A glutamate, set beside a phenylalanine on a helix, marked one end of the site on the target, a DNA primase/polymerase bifunctional N-terminal domain-containing protein from Saccharopolyspora. All structures and binding outcomes described here were computed rather than measured.

The target sequence was: MHRSADRWRNTFPGIPAHPAGLTSSRIELRVQAIGFASRGWPVLPGTYPEGDHWTGRRGGQDNGPMPTHRDWQDRLGTNPDEVTSWWTDRPYSLLVATGITVDAIEADADLGRRAASVLRALGFPVPIVATPDGRWYFLTASGGRLYPELAEHGEIRLHGNGSWVPMPPTAYPRGAVHWRVKPEVCAWHLPTPEFVQDAFCTGLDILDNNSPENVAELLAAGR

The starting design, a 64-residue minibinder, was: MTTSERMKRLFKETYFLIGYIRAAEEYPEEYGVPPERLEELKRRLEEVKREYFEALEEVRREER

Structure prediction before any mutation:
């Protein structure tokens, strides 16, 4: 056998696995953080669960994933090299700051399912993040305002400047943040916030008018 | 009607046209839509989609 055995002797399968200095969760958090930062999505570390409470921020109560630093808006992770070190020692929540390149429309899972069904029927996938506490975040381009008719629901929120969204694989006490629709499926395209809000409005109308007869009536009214 | 109101109406019309066309194609005996009418609806769908995105662009320009 004439192969590079001498050069590769130390890489053969018999070499012990690297001892755990990093858990698979911290490695995945770092990989995803670098990926988001490289795409121009500003990342930041957030508080993380320890038992049934959130930790990683001094001097205050943690009420779910929030930035670890008061001055987080001055320290956004847009440089992948800088971001690399932030997940070395702690399994911080992976947050994306909104209002710069990414906004998010948050809704409860039931309404989110309706809006997602409308978007799927149109053939326009939108990246959707779901949290274990039943909130769905539809990712959009930044710069929108919440429609008044959606604002009156109280369960729909637009996250823009000064806010953030938890990203996979952020841990919660009873589960992990995950994609309902991955950004890769959307070719990393973020739709306008108006487009997503129009889908929410349509989803709300379907709750009241969900039959084939309504289709014919709507078409007639549209002339 | 404002451009924003027209945009939202066009979105809903697009959605319902897509649904009606799919249902008519999948269940032709139940819907009984003639082929000529189905082609007319498909042409209408493409026109409504174009009008929607034109309205969307106009709304976004007005917000600058």
């Amino acid at each position: 056998m004439h192969r590079s055995a001498d050069r590769w002797r130390n890489t053969f399968p018999g070499i012990p696995a690297h001892p755990a200095g990093l858990t698979s969760s911290r490695i995945e958090l770092r990989v995803q953080a670098i990926g988001f930062a490289s795409r121009g999505w500003p990342v930041l570390p957030g508080t993380y669960p320890e038992g049934d409470h959130w930790t990683g921020r001094r001097g205050g109560q943690d009420n779910g994933p929030m930035p670890t630093h008061r001055d987080w808006q001055d320290r956004l992770g847009t440089n992948p090299d800088e971001v690399t070190s932030w997940w070395t020692d702690r399994p911080y929540s992976l947050l994306v700051a909104t209002g710069i390149t990414v906004d998010a429309i948050e809704a409860d899972a039931d309404l989110g399912r309706r809006a997602a069904s409308v978007l799927r029927a149109l053939g326009f996938p939108v990246p959707i993040v779901a949290t274990p506490d039943g909130r769905w975040y539809f990712l959009t381009a930044s710069g929108g305002r919440l429609y008044p008719e959606l604002a009156e629901h109280g369960e729909i929120r637009l996250h823009g400047n000064g806010s953030w969204v938890p990203m996979p694989p952020t841990a919660y006490p009873r589960g992990a943040v995950h994609w309902r629709v991955k950004p890769e499926v959307c070719a990393w395209h973020l739709p306008t916030p108006e487009f997503v809000q129009d889908a929410f409005c349509t989803g709300l109308d379907i709750l009241d008018n969900n039959s084939p007869e309504n289709v014919a009536e709507l078409l007639a009214a549209g002339r | 009607m404002t451009t924003s109101e027209r945009m939202k109406r066009l979105f809903k019309e697009t959605y319902f046209l897509i649904g009606y066309i799919r249902a008519a194609e999948e269940y032709p005996e139940e819907y009984g839509v003639p082929p000529e009418r189905l082609e007319e609806l498909k042409r209408r769908l493409e026109e409504v989609k174009r009008e929607y995105f034109e309205a969307l662009e106009e709304v976004r320009r007005e917000e600058r």

The binder's first helix laid F11 and Y15 across the target's V118 and T202, with lysines reaching nearby acidic residues. Its second helix brought L56 and R60 against the target's glutamate, E194, and Y52 against F195. Every mutation was made in the binder, and residues numbered above 100 belong to the target.

Given L to K at position 56 and E to R at position 63, the first candidate was expected to fall far short of the starting design in binding. L56 had rested against the target's E194, while E63 had held a like charge close to it. Positive side chains might have seemed suited to that glutamate, but no reliable binding mode emerged, leaving the share of each mutation unknown. The starting design remained the current lead.

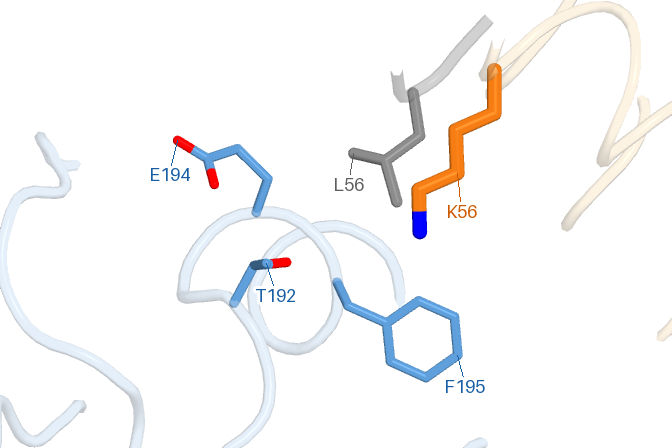
L to K at position 56 beside target T192, E194 and F195, with the old side chain gray, the new one orange and the target's residues blue. In every panel, a dashed line is a polar contact in that particular model; the description keeps to bonds found in a majority of the models.

Checked in silico, F to M at position 16 with I to W at position 18 looked like a large downgrade, and both were dropped. On the first helix, M16 preserved the contacts with target V215 and L218. W18 left L122 to lie against A121 and hydrogen bond to its backbone. The indole may have been too bulky there, although the loss of the ring at position 16 could also have contributed.

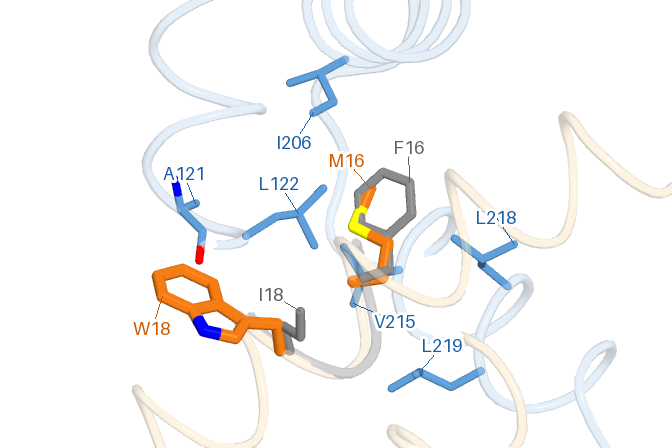
F to M at position 16 and I to W at position 18, with target A121, L122, V215 and L218.

For L to F at position 56, the prediction was a much worse binder, and leucine was retained. Where leucine had met target E194, the aromatic variant could not be placed with confidence. This single mutation suggested that the position was sensitive to size or shape, and that hydrophobicity alone was insufficient.

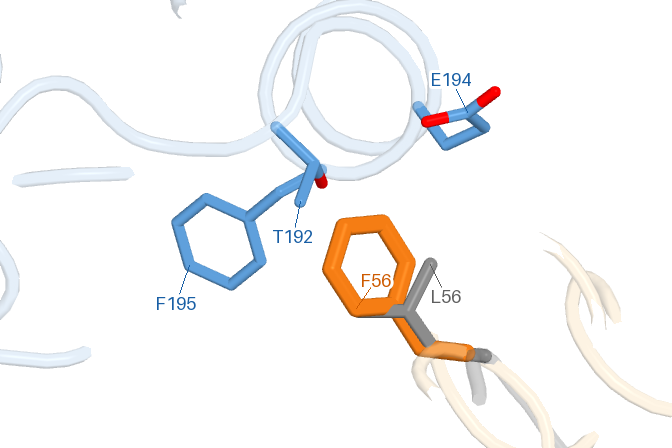
L to F at position 56, laid onto the earlier design's pose near target T192, E194 and F195.

After I to T at position 18, the binder was predicted to hold the target more tightly, and this candidate became the current lead. Isoleucine had leaned on target L122, whereas threonine only grazed A121 and L122, and the binder's Y15 now reached L122. The smaller side chain may have let the tyrosine settle further onto the hydrophobic patch.

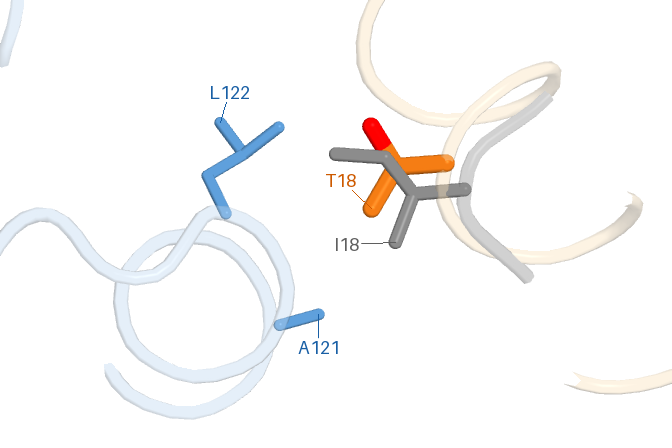
I to T at position 18, beside target A121 and L122.

In the model, K to L at position 12 with Y to L at position 20 left the binder about as sticky toward the target as before. Position 12 exchanged a salt bridge to D205 for packing against T202. L20 spread across V215, L218 and L219, where tyrosine had met only L219, but the binder's Y15 lost L122. Gains and losses apparently balanced, and neither mutation was kept.

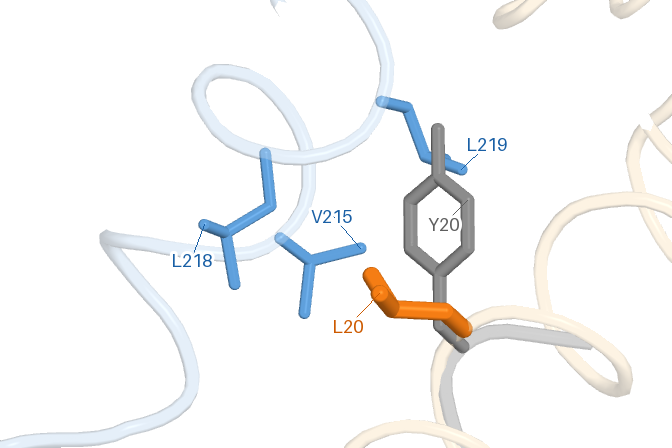
Y to L at position 20, against target V215, L218 and L219.

Given S to R at position 4 and V to Y at position 59, the next candidate was expected to surpass the current lead in binding, and it took over that role. Neither original residue had touched the target consistently. R4, on the first helix, lay against Y147 and formed a salt bridge with E149, while Y59, on the second, met E194. The binder's K8 lost its contact with Y147. The longer side chains plausibly widened the interface, though neither could be credited separately.

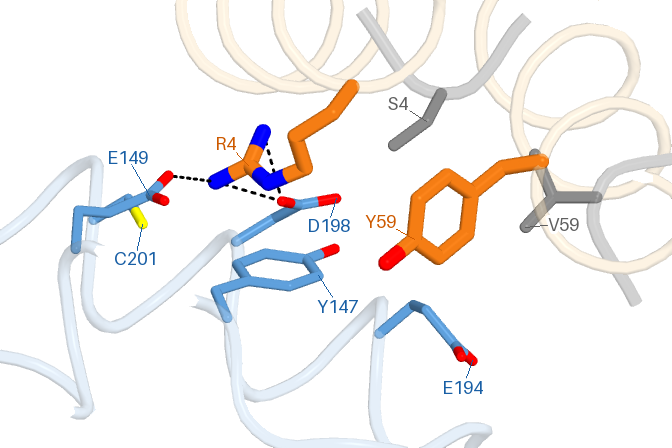
S to R at position 4 and V to Y at position 59, with target Y147, E149 and E194.

Evaluated computationally, F to M at position 11 looked like a downgrade and was not adopted. Methionine touched the same target residues as the ring: V118, L122, F195, D198, A199 and T202. Around it, the binder's Y15 lost A121 and T202 and its M7 lost E194, while T18, K49 and F53 gained contacts. A flexible chain probably filled this central pocket less well than a rigid aromatic ring.

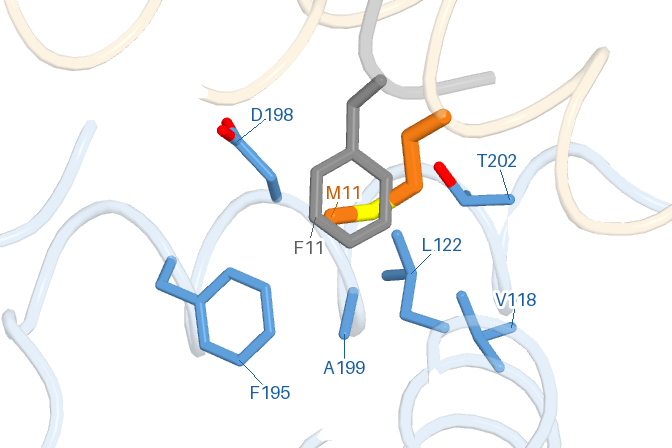
F to M at position 11, among target V118, L122, F195, D198, A199 and T202.

K to M at position 12 with R to K at position 44 was predicted to be a roughly neutral change, and the current lead stood. Like leucine before it, M12 traded the salt bridge with target D205 for contact with T202. On the second helix, R44 had only brushed G222, and K44 made no lasting contact. The binder's M7, K8 and Y20 also lost some packing, at no evident net cost.

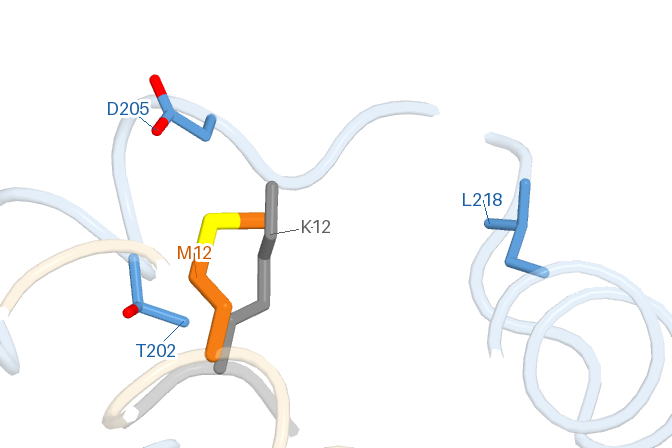
K to M at position 12, near target T202, D205 and L218.

After Y to F at position 15 and E to Q at position 63, the modelled binder held on about as tightly as the current lead, which was retained. F15 kept the tyrosine's contacts with target V118, A121, L122, T202 and I206, suggesting that the ring mattered more than its hydroxyl. E63 had by now formed a salt bridge with target R145, which the neutral glutamine scarcely reached.

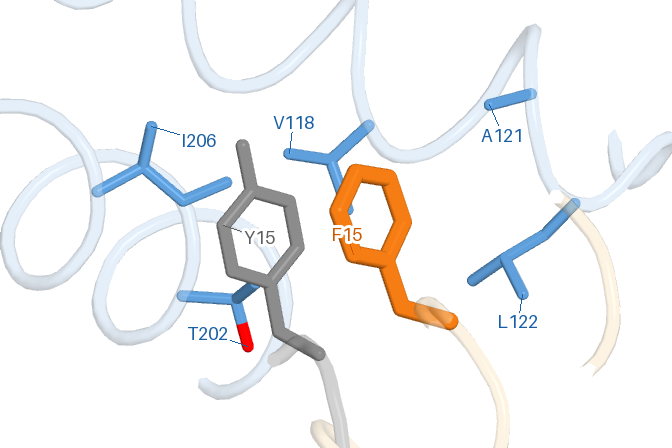
Y to F at position 15, against target V118, A121, L122, T202 and I206.

R to T at position 60 rendered the binder neither more nor less sticky in the prediction, and it was not carried forward. Arginine had lain against target T192 and paired with E194, whereas threonine only skimmed the glutamate. The binder's terminal R64 took up a salt bridge with E194 and a hydrogen bond to the G143 backbone, which may have compensated.

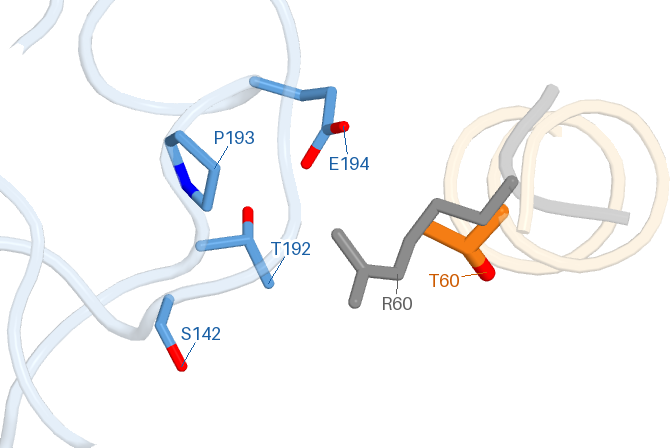
R to T at position 60, near target S142, T192, P193 and E194.

Given F to L at position 16 and R to Q at position 60, the candidate was expected to bind better than the current lead, and it replaced that design. L16 kept target V215 but gave up L218. Q60 replaced arginine's T192 contact and E194 salt bridge with a hydrogen bond to E194, and R64 again engaged E194 and G143. Glutamine may have admitted R64 while still reaching the glutamate, as threonine scarcely could, but its effect was not separated from that of L16.

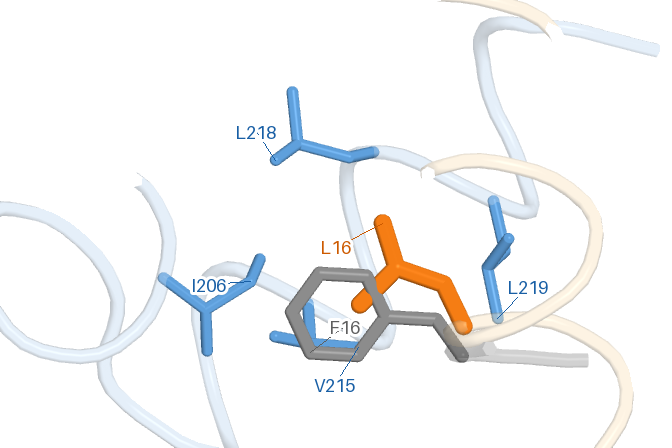
F to L at position 16, near target I206, V215, L218 and L219.

Tested in silico, R to G at position 4 with F to N at position 11 looked like a severe downgrade, and the pair was discarded. No dependable complex was obtained. Glycine removed the side chain that had met target Y147, P148 and E149, and it may have loosened the helix. Asparagine offered a small polar amide to the largely hydrophobic pocket around L122 and F195. Either could have been responsible.

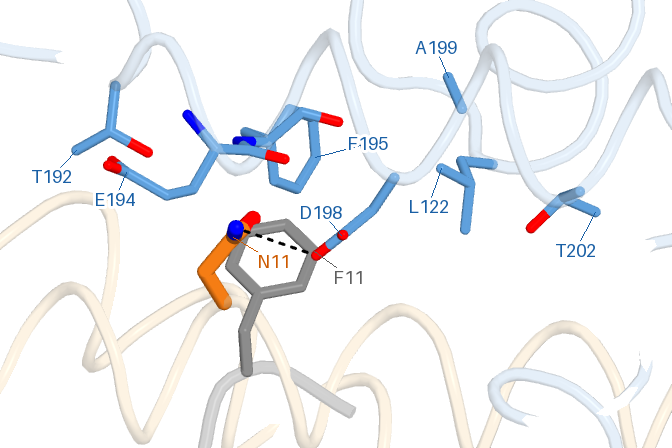
F to N at position 11, with target L122, F195, D198, A199 and T202.

For Y to N at position 15 with R to Y at position 64, the computed verdict was a far worse binder, so the current lead was unchanged. N15 kept only T202 of the target patch that tyrosine had covered. In the terminal loop, Y64 preserved the hydrogen bond to G143 but lost the salt bridge with E194. The binder's K8 and K12 also shed packing. Both the hydrophobic cover and the charge pair may have mattered.

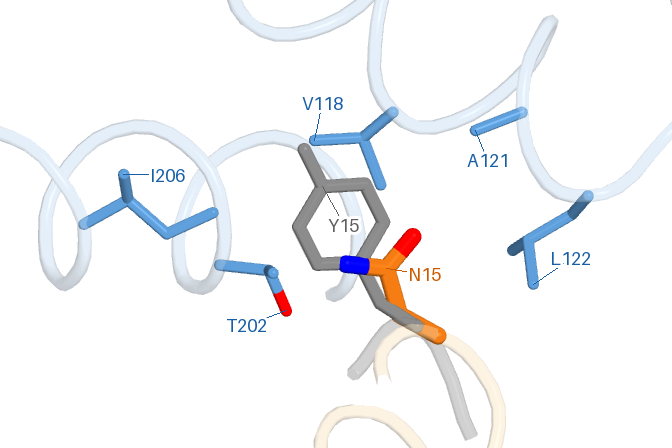
Y to N at position 15, beside target V118, A121, L122, T202 and I206.

After L to A at position 17 and R to E at position 44, the binder was predicted to grip the target about as tightly as before, and neither mutation was retained. Alanine still reached target L219, as leucine had. E44 brushed the same residue, where arginine had made no stable contact, and the binder's Y20 lost it. This edge of the interface seemed tolerant of changes in size and charge.

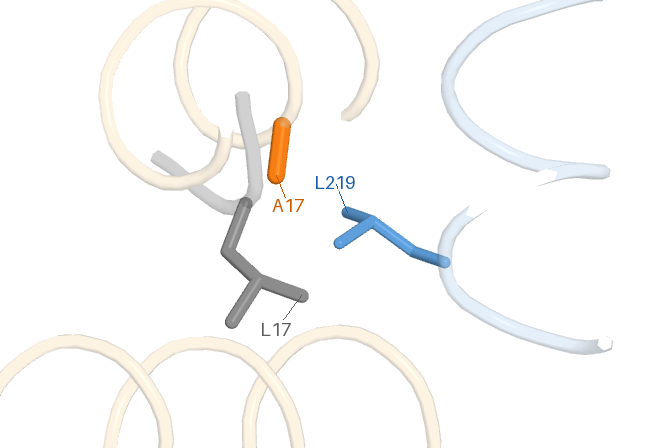
L to A at position 17, beside target L219.

E to D at position 63 made the modelled binder no more or less sticky, leaving the current lead in place. The shorter acid preserved the salt bridge with target R145. It also lay close to the like charge of E194, with no apparent penalty.

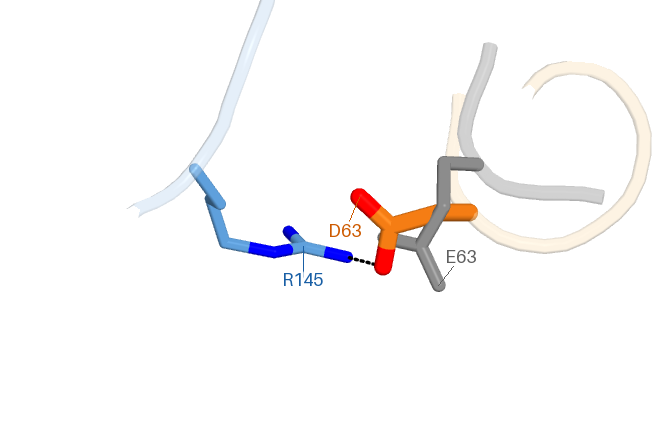
E to D at position 63, beside target R145.

The best design overall carried S to R at position 4, F to L at position 16, I to T at position 18, V to Y at position 59 and R to Q at position 60. It had a confidently modelled interface and was predicted to bind far better than the starting design.

Its sequence was: MTTRERMKRLFKETYLLTGYIRAAEEYPEEYGVPPERLEELKRRLEEVKREYFEALEEYQREER

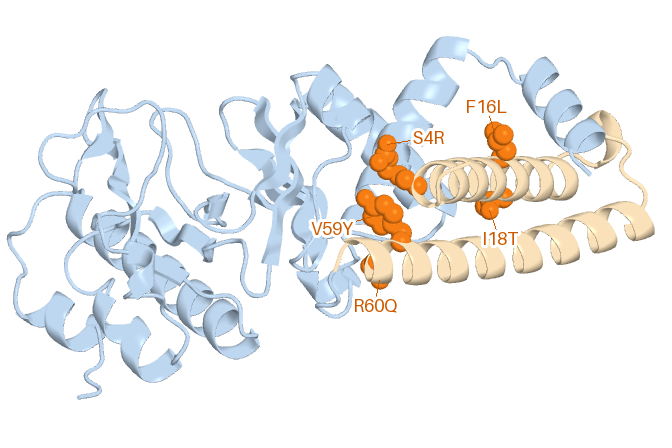
The whole final complex, with the target pale blue, the binder pale orange and the side chains that differ from the start as orange spheres.

Taken together, the predictions favored a binder with aromatic rings at positions 11 and 15, covering the target surface around V118, L122 and T202. Phenylalanine was preferred at 11, while tyrosine or phenylalanine appeared to serve at 15. Beside these, they favored a small residue at 18. Around target E194, the preferred arrangement combined L56, Y59, Q60 and R64, with R4 reaching Y147 and E149 nearby, although the evidence for all but L56 came largely from paired mutations. Y52 met F195 and D198 but was never varied, and positions 12, 17, 20, 44 and 63 each accepted some substitution.

The predictions argued against replacing either central ring with a non-aromatic side chain and against phenylalanine at 56. Less certainly, because they came in pairs, they also disfavored tryptophan at 18, positive charges at 56 and 63, and removal of the arginines at 4 and 64.